Q: How does a binder grip a site that mixes charged side chains with greasy ones? Burying a charge costs it its water, so it needs a partner, while nonpolar patches need a close fit. The target is an ABM domain-containing protein from Burkholderiales, and the binder is a nanobody.

Target: MIRVIYRWRVDPERAEEFAAAWREVTRHIQQACPDARGSVLLKSQLDAHVYLAVARWDSIDAWRDSREAEDLVPAPLVERMRAAAGGPASYEIFDELPDWAPH

Starting nanobody: QVQLQESGGGLVQAGGSLRLSCAASGHTFYLNAMGWFRQAPGKEREFVGAISNFLGTTSYADSVKDRFTISRDNAKNTVYLEMNNLKPEDTAVYYCAALATPFGRRSKGENYDYWGQGTQVTVSS

A: Every structure and binding outcome here is computed, not measured. Numbering runs sequentially along each chain, without an antibody scheme. All edits are in the binder's loops, CDR1 to CDR3.

Q: Does F29H leave the target bound more firmly than the starting design does?

A: Yes, more firmly, by prediction, and it becomes the current lead. The start has no reliable pose, whereas this design does. H29 in CDR1 only grazes target Y91, so its contacts don't explain the gain.

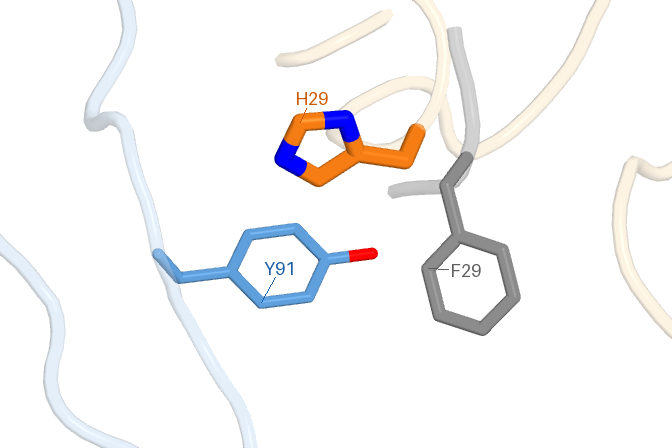
F29H near target Y91, with the old side chain gray, the new one orange and target residues blue. Dashes in these pictures mark polar contacts in a single prediction; some don't hold up in repeat predictions, and the text doesn't count them.

Q: Judge L31M+R105Q: does binding drop?

A: Yes, predicted binding drops steeply, and the lead stands. L31 only brushes target Y91, but R105 in CDR3 hydrogen-bonds to the backbone of target E70 and V73. The variant has no dependable pose. Losing arginine's reach or charge is plausibly the cause, though neither edit is isolated.

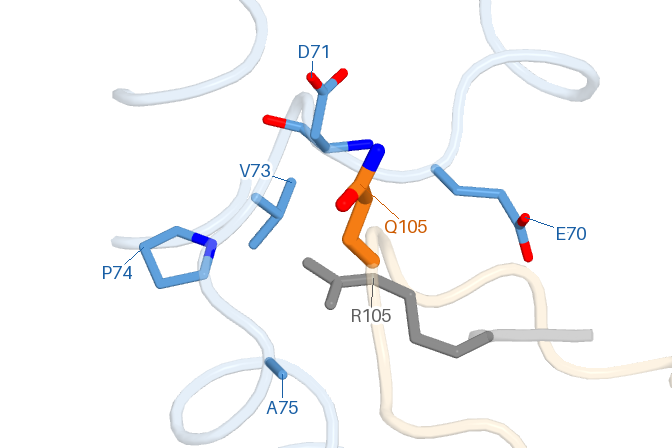
R105Q, overlaid on the earlier pose, near target E70, V73 and A75.

Q: Does R106N+N111L weaken or strengthen the association?

A: It greatly weakens the modelled association. R106 forms a salt bridge with target E70 and bonds to the E68 backbone, while N111 skims target E79 and R82. Neutral asparagine cannot keep that bridge, which may be why no clear pose emerges, but leucine could contribute.

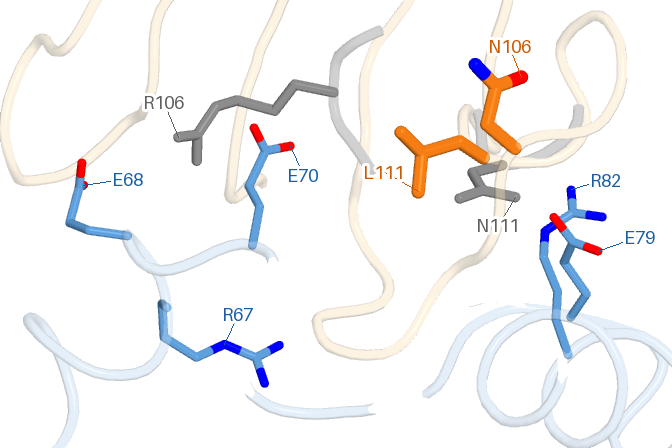
R106N+N111L, overlaid on the earlier pose, near target E68, E70, E79 and R82.

Q: How does Y112E stack up against the current lead?

A: Far behind in the predictions, with no settled pose. Y112 in CDR3 bonds to target R82 through its own backbone, which glutamate could also do, so that contact doesn't explain the loss. Perhaps the ring supports the loop's shape.

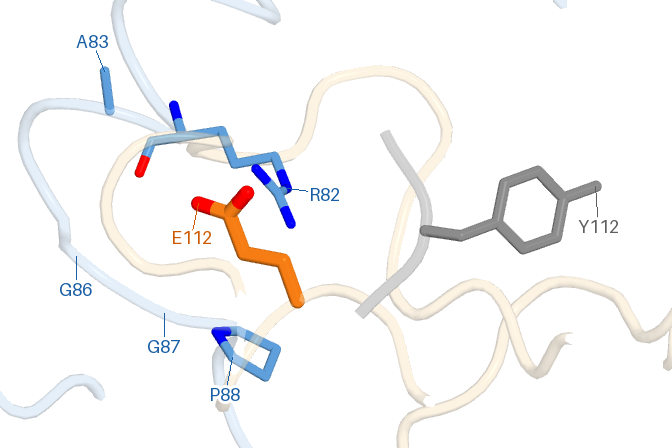
Y112E, overlaid on the earlier pose, near target R82 and P88.

Q: Is N32D+L55F bad news for binding?

A: No, the prediction is good news, and both edits carry forward. In CDR1, D32 turns a hydrogen bond with target R67 into a salt bridge. In CDR2, F55 gives up a backbone bond to target E68 but lies against both R64 and E68. Charge pairing and the broader ring could each help.

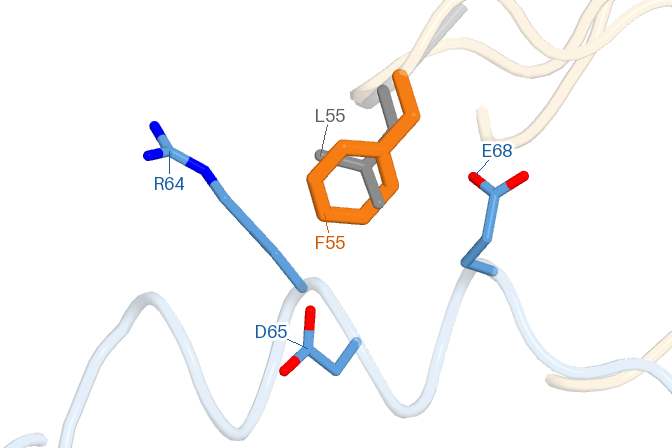
L55F beside target R64, D65 and E68.

Q: Does Y30H+S52G hold the target more firmly than the current lead?

A: No, less firmly, as computed. H30 rests on target S90 and Y91 but lacks the bond that Y30's backbone makes to Y91. G52 has no hydroxyl to keep serine's bond to target E68. Either loss could matter.

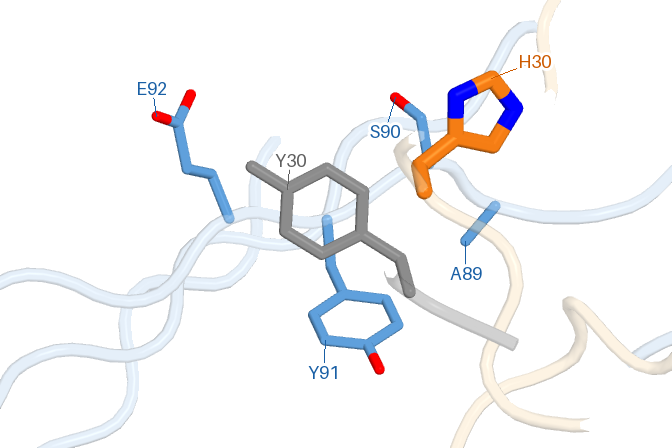
Y30H beside target S90 and Y91.

Q: With Y30N+F103Y, does binding drop?

A: No, predicted binding climbs, making this the current lead. N30 stays against target Y91 and bonds to its backbone, as suits an amide beside a strand. F103 in CDR3 contacts target V25, I29 and V73. Y103 leaves V25, adds target S66, R67 and L72, and hydrogen-bonds to S66. Tyrosine seems to suit a greasy pocket with a polar rim, though the credit can't be divided.

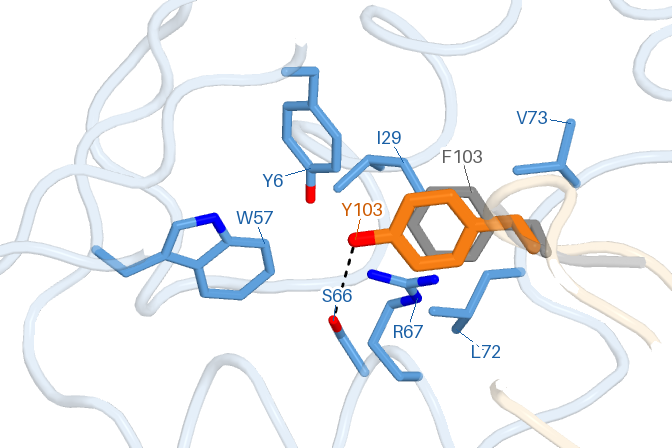
F103Y among target I29, S66, R67, L72 and V73.

Q: Does D32S+S52K weaken or strengthen the association?

A: It weakens it severely in the model, leaving no trustworthy pose. Serine cannot replace D32's salt bridge to target R67. Lysine might seem a match for target E68, but may be too long for the spot where S52 bonds to it.

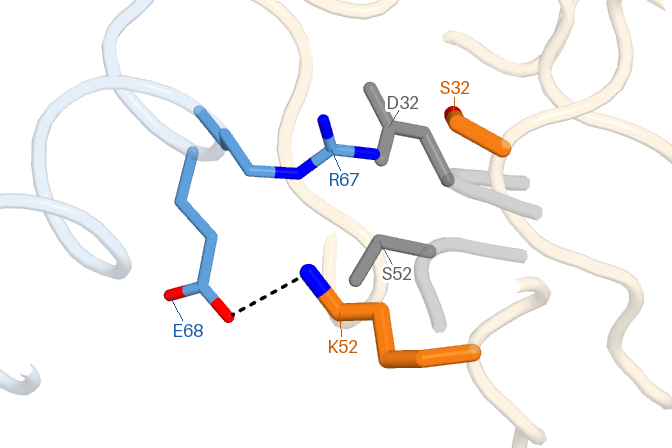
D32S+S52K beside target R67 and E68.

Q: Where does F54P+F55S stand against the current lead?

A: Behind it on predicted binding. F54 lies against target W63, R64 and R67, whereas proline merely grazes E68. S55 trades ring contacts with target R64 and D65 for hydrogen bonds to E68. Removing both CDR2 rings may sacrifice too much packing.

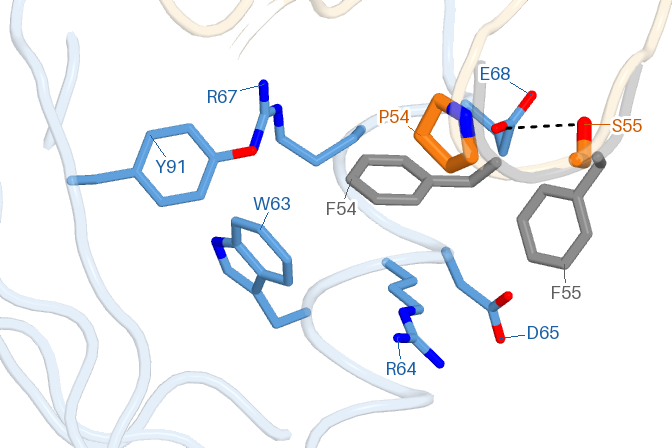
F54P+F55S near target W63, R64, R67 and E68.

Q: Is A100W bad news for binding?

A: Yes, very bad news, by prediction. A100 in CDR3 sits against target P88, and with tryptophan no convincing pose remains. A space that fits a methyl group probably cannot take an indole.

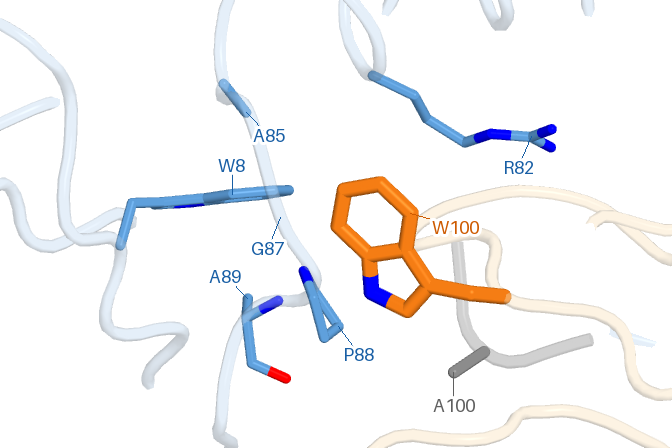
A100W near target W8, R82 and P88.

Q: Does R106K leave the target more firmly bound?

A: No, far less firmly, as modelled. R106 forms salt bridges with target E68 and E70, plus hydrogen bonds involving backbone atoms. Lysine bonds only to the backbone of target R67. The charge is unchanged, so arginine's broad guanidinium group appears to matter.

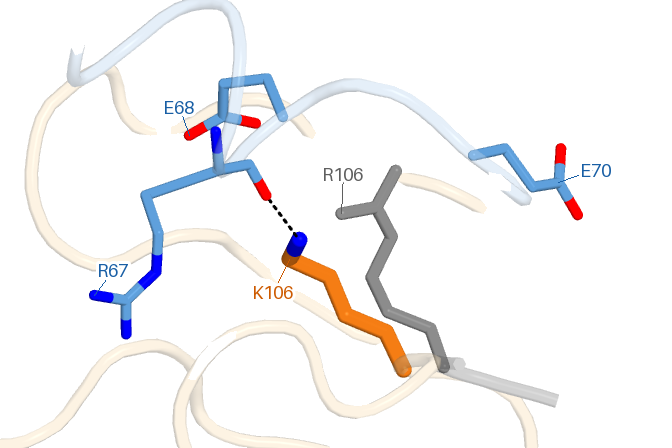
R106K beside target R67, E68 and E70.

Q: Judge N30H+N111A: does binding fall?

A: Yes, computed binding falls sharply, and the pose becomes uncertain. The edits remove the amides of N30, which bonds to the backbone of target Y91, and N111, which in this lead bonds to target E79. This design can't separate their effects.

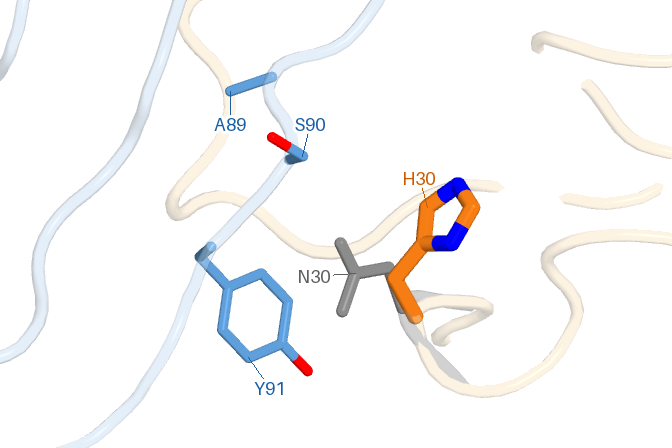
N30H, overlaid on the earlier pose, near target A89, S90 and Y91.

Q: Does S52G alone weaken or strengthen the association?

A: It is predicted to weaken it greatly. Serine's hydrogen bond to target E68 disappears, as does the bond from binder R106's backbone to target E70. Binder F54 and F55 gain backbone bonds to E68, apparently a poor substitute for the hydroxyl.

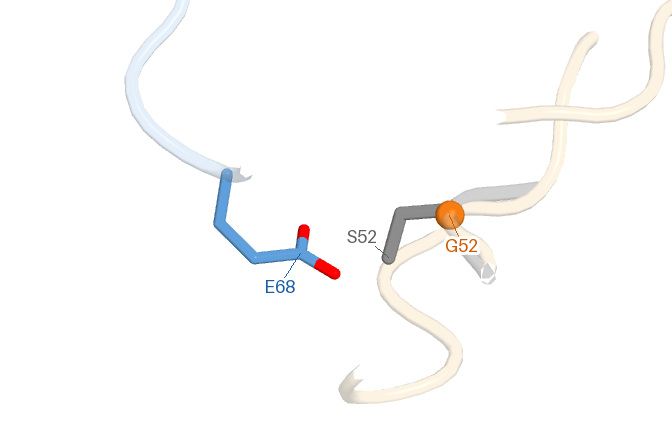
S52G beside target E68.

Q: How does N30H alone compare with the current lead?

A: Far behind, by prediction. Histidine touches target S90 and Y91 but loses the bond to the Y91 backbone. Binder T101 and R106 also lose hydrogen bonds, suggesting that the ring shifts the wider interface.

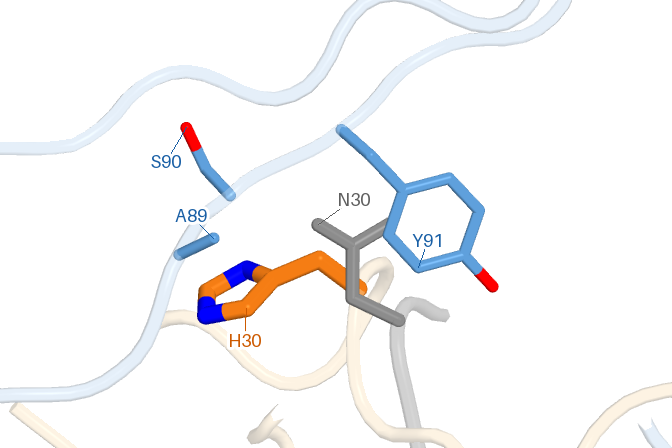
N30H beside target A89, S90 and Y91.

Q: Is G104L+R105K bad news for binding?

A: No, it's good news in the model, and both edits join the lead. G104 hardly reaches target E70 and V78, while leucine settles on the nonpolar helix residues A75 and V78. K105 only skims target E70, giving up arginine's bond to that backbone and its salt bridge with target D71. The new hydrophobic contact may outweigh those losses, though the edits come together.

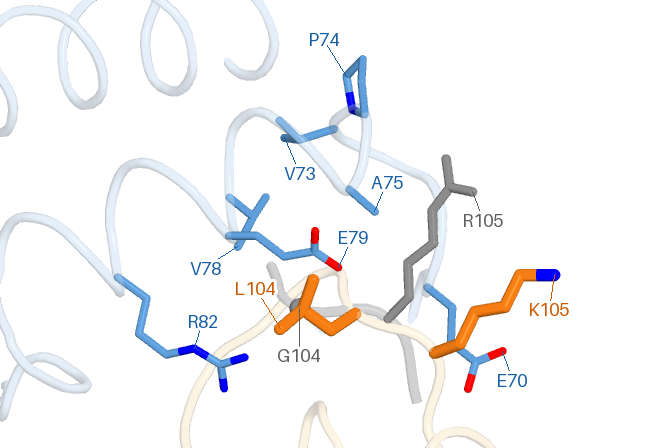
G104L+R105K near target E70, A75 and V78.

Q: Does L104T grip the target more firmly than the current lead?

A: No, the expected grip is less firm. Threonine keeps contact with target V78 but loses A75. Being shorter and more polar, it probably covers this patch less well.

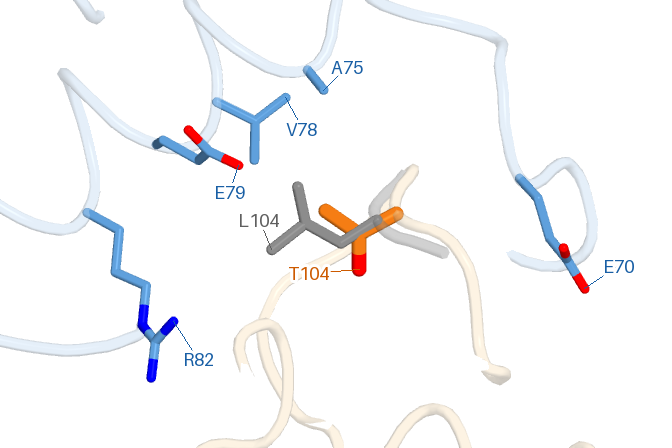
L104T beside target A75 and V78.

Q: With F55S alone, does binding drop?

A: No, predicted binding rises, and the edit is kept. The ring's packing against target R64, D65 and E68 gives way to a bond from S55's backbone to E68, and binder F54 now reaches E68 too. This points to F54P as the trouble in the earlier pair, although the lead has changed since.

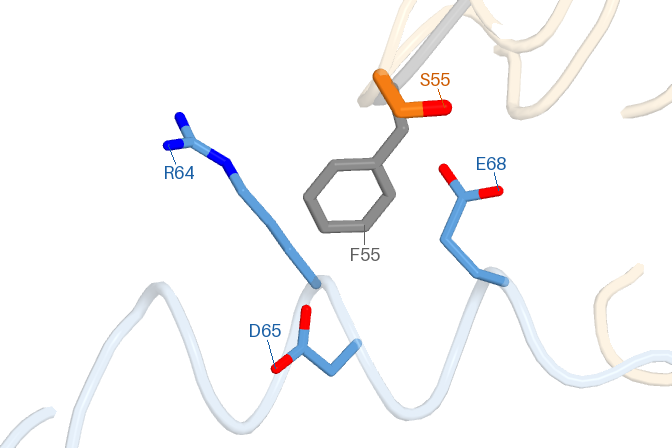
F55S beside target R64, D65 and E68.

Q: Which design is best overall?

A: The one carrying F29H+Y30N+N32D+L55S+F103Y+G104L+R105K. It is predicted to bind far better than the start, with a confidently modelled interface.

Its sequence: QVQLQESGGGLVQAGGSLRLSCAASGHTHNLDAMGWFRQAPGKEREFVGAISNFSGTTSYADSVKDRFTISRDNAKNTVYLEMNNLKPEDTAVYYCAALATPYLKRSKGENYDYWGQGTQVTVSS

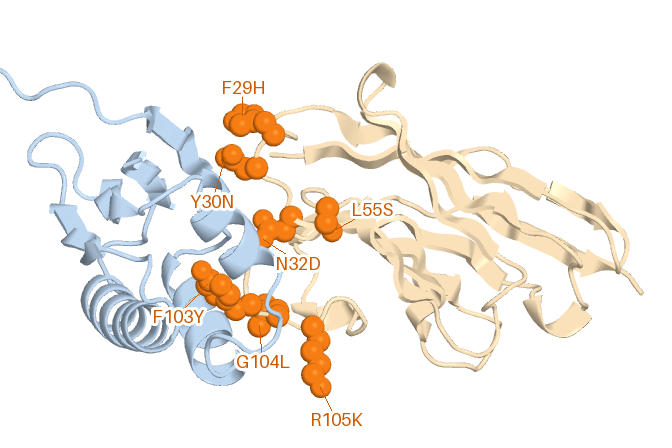
The whole final complex, with the target pale blue, the binder pale orange and side chains that differ from the start as orange spheres.

Q: What does this target want from a binder?

A: The predictions favor well-fitted polar partners: aspartate at binder position 32 for target R67, serine at 52 for target E68, and arginine at 106 for target E68 and E70. Asparagine at 30 suits the backbone of target Y91, while binder T101, N111 and D113 engage target R82. Single edits support positions 30, 52 and 106, whereas the case for 32 rests on pairs.

For packing, they favor an aromatic ring at binder position 54 against target W63, R64 and R67, with a small serine next door at 55. Tyrosine at 103 fits among target I29, L72 and V73, leucine at 104 covers target A75 and V78, and alanine at 100 suits target P88.

They disfavor histidine at 30, glycine at 52, tryptophan at 100, threonine at 104, glutamate at 112 and probably proline at 54. At 106 even lysine falls short, so a matching charge seems to need the right shape as well.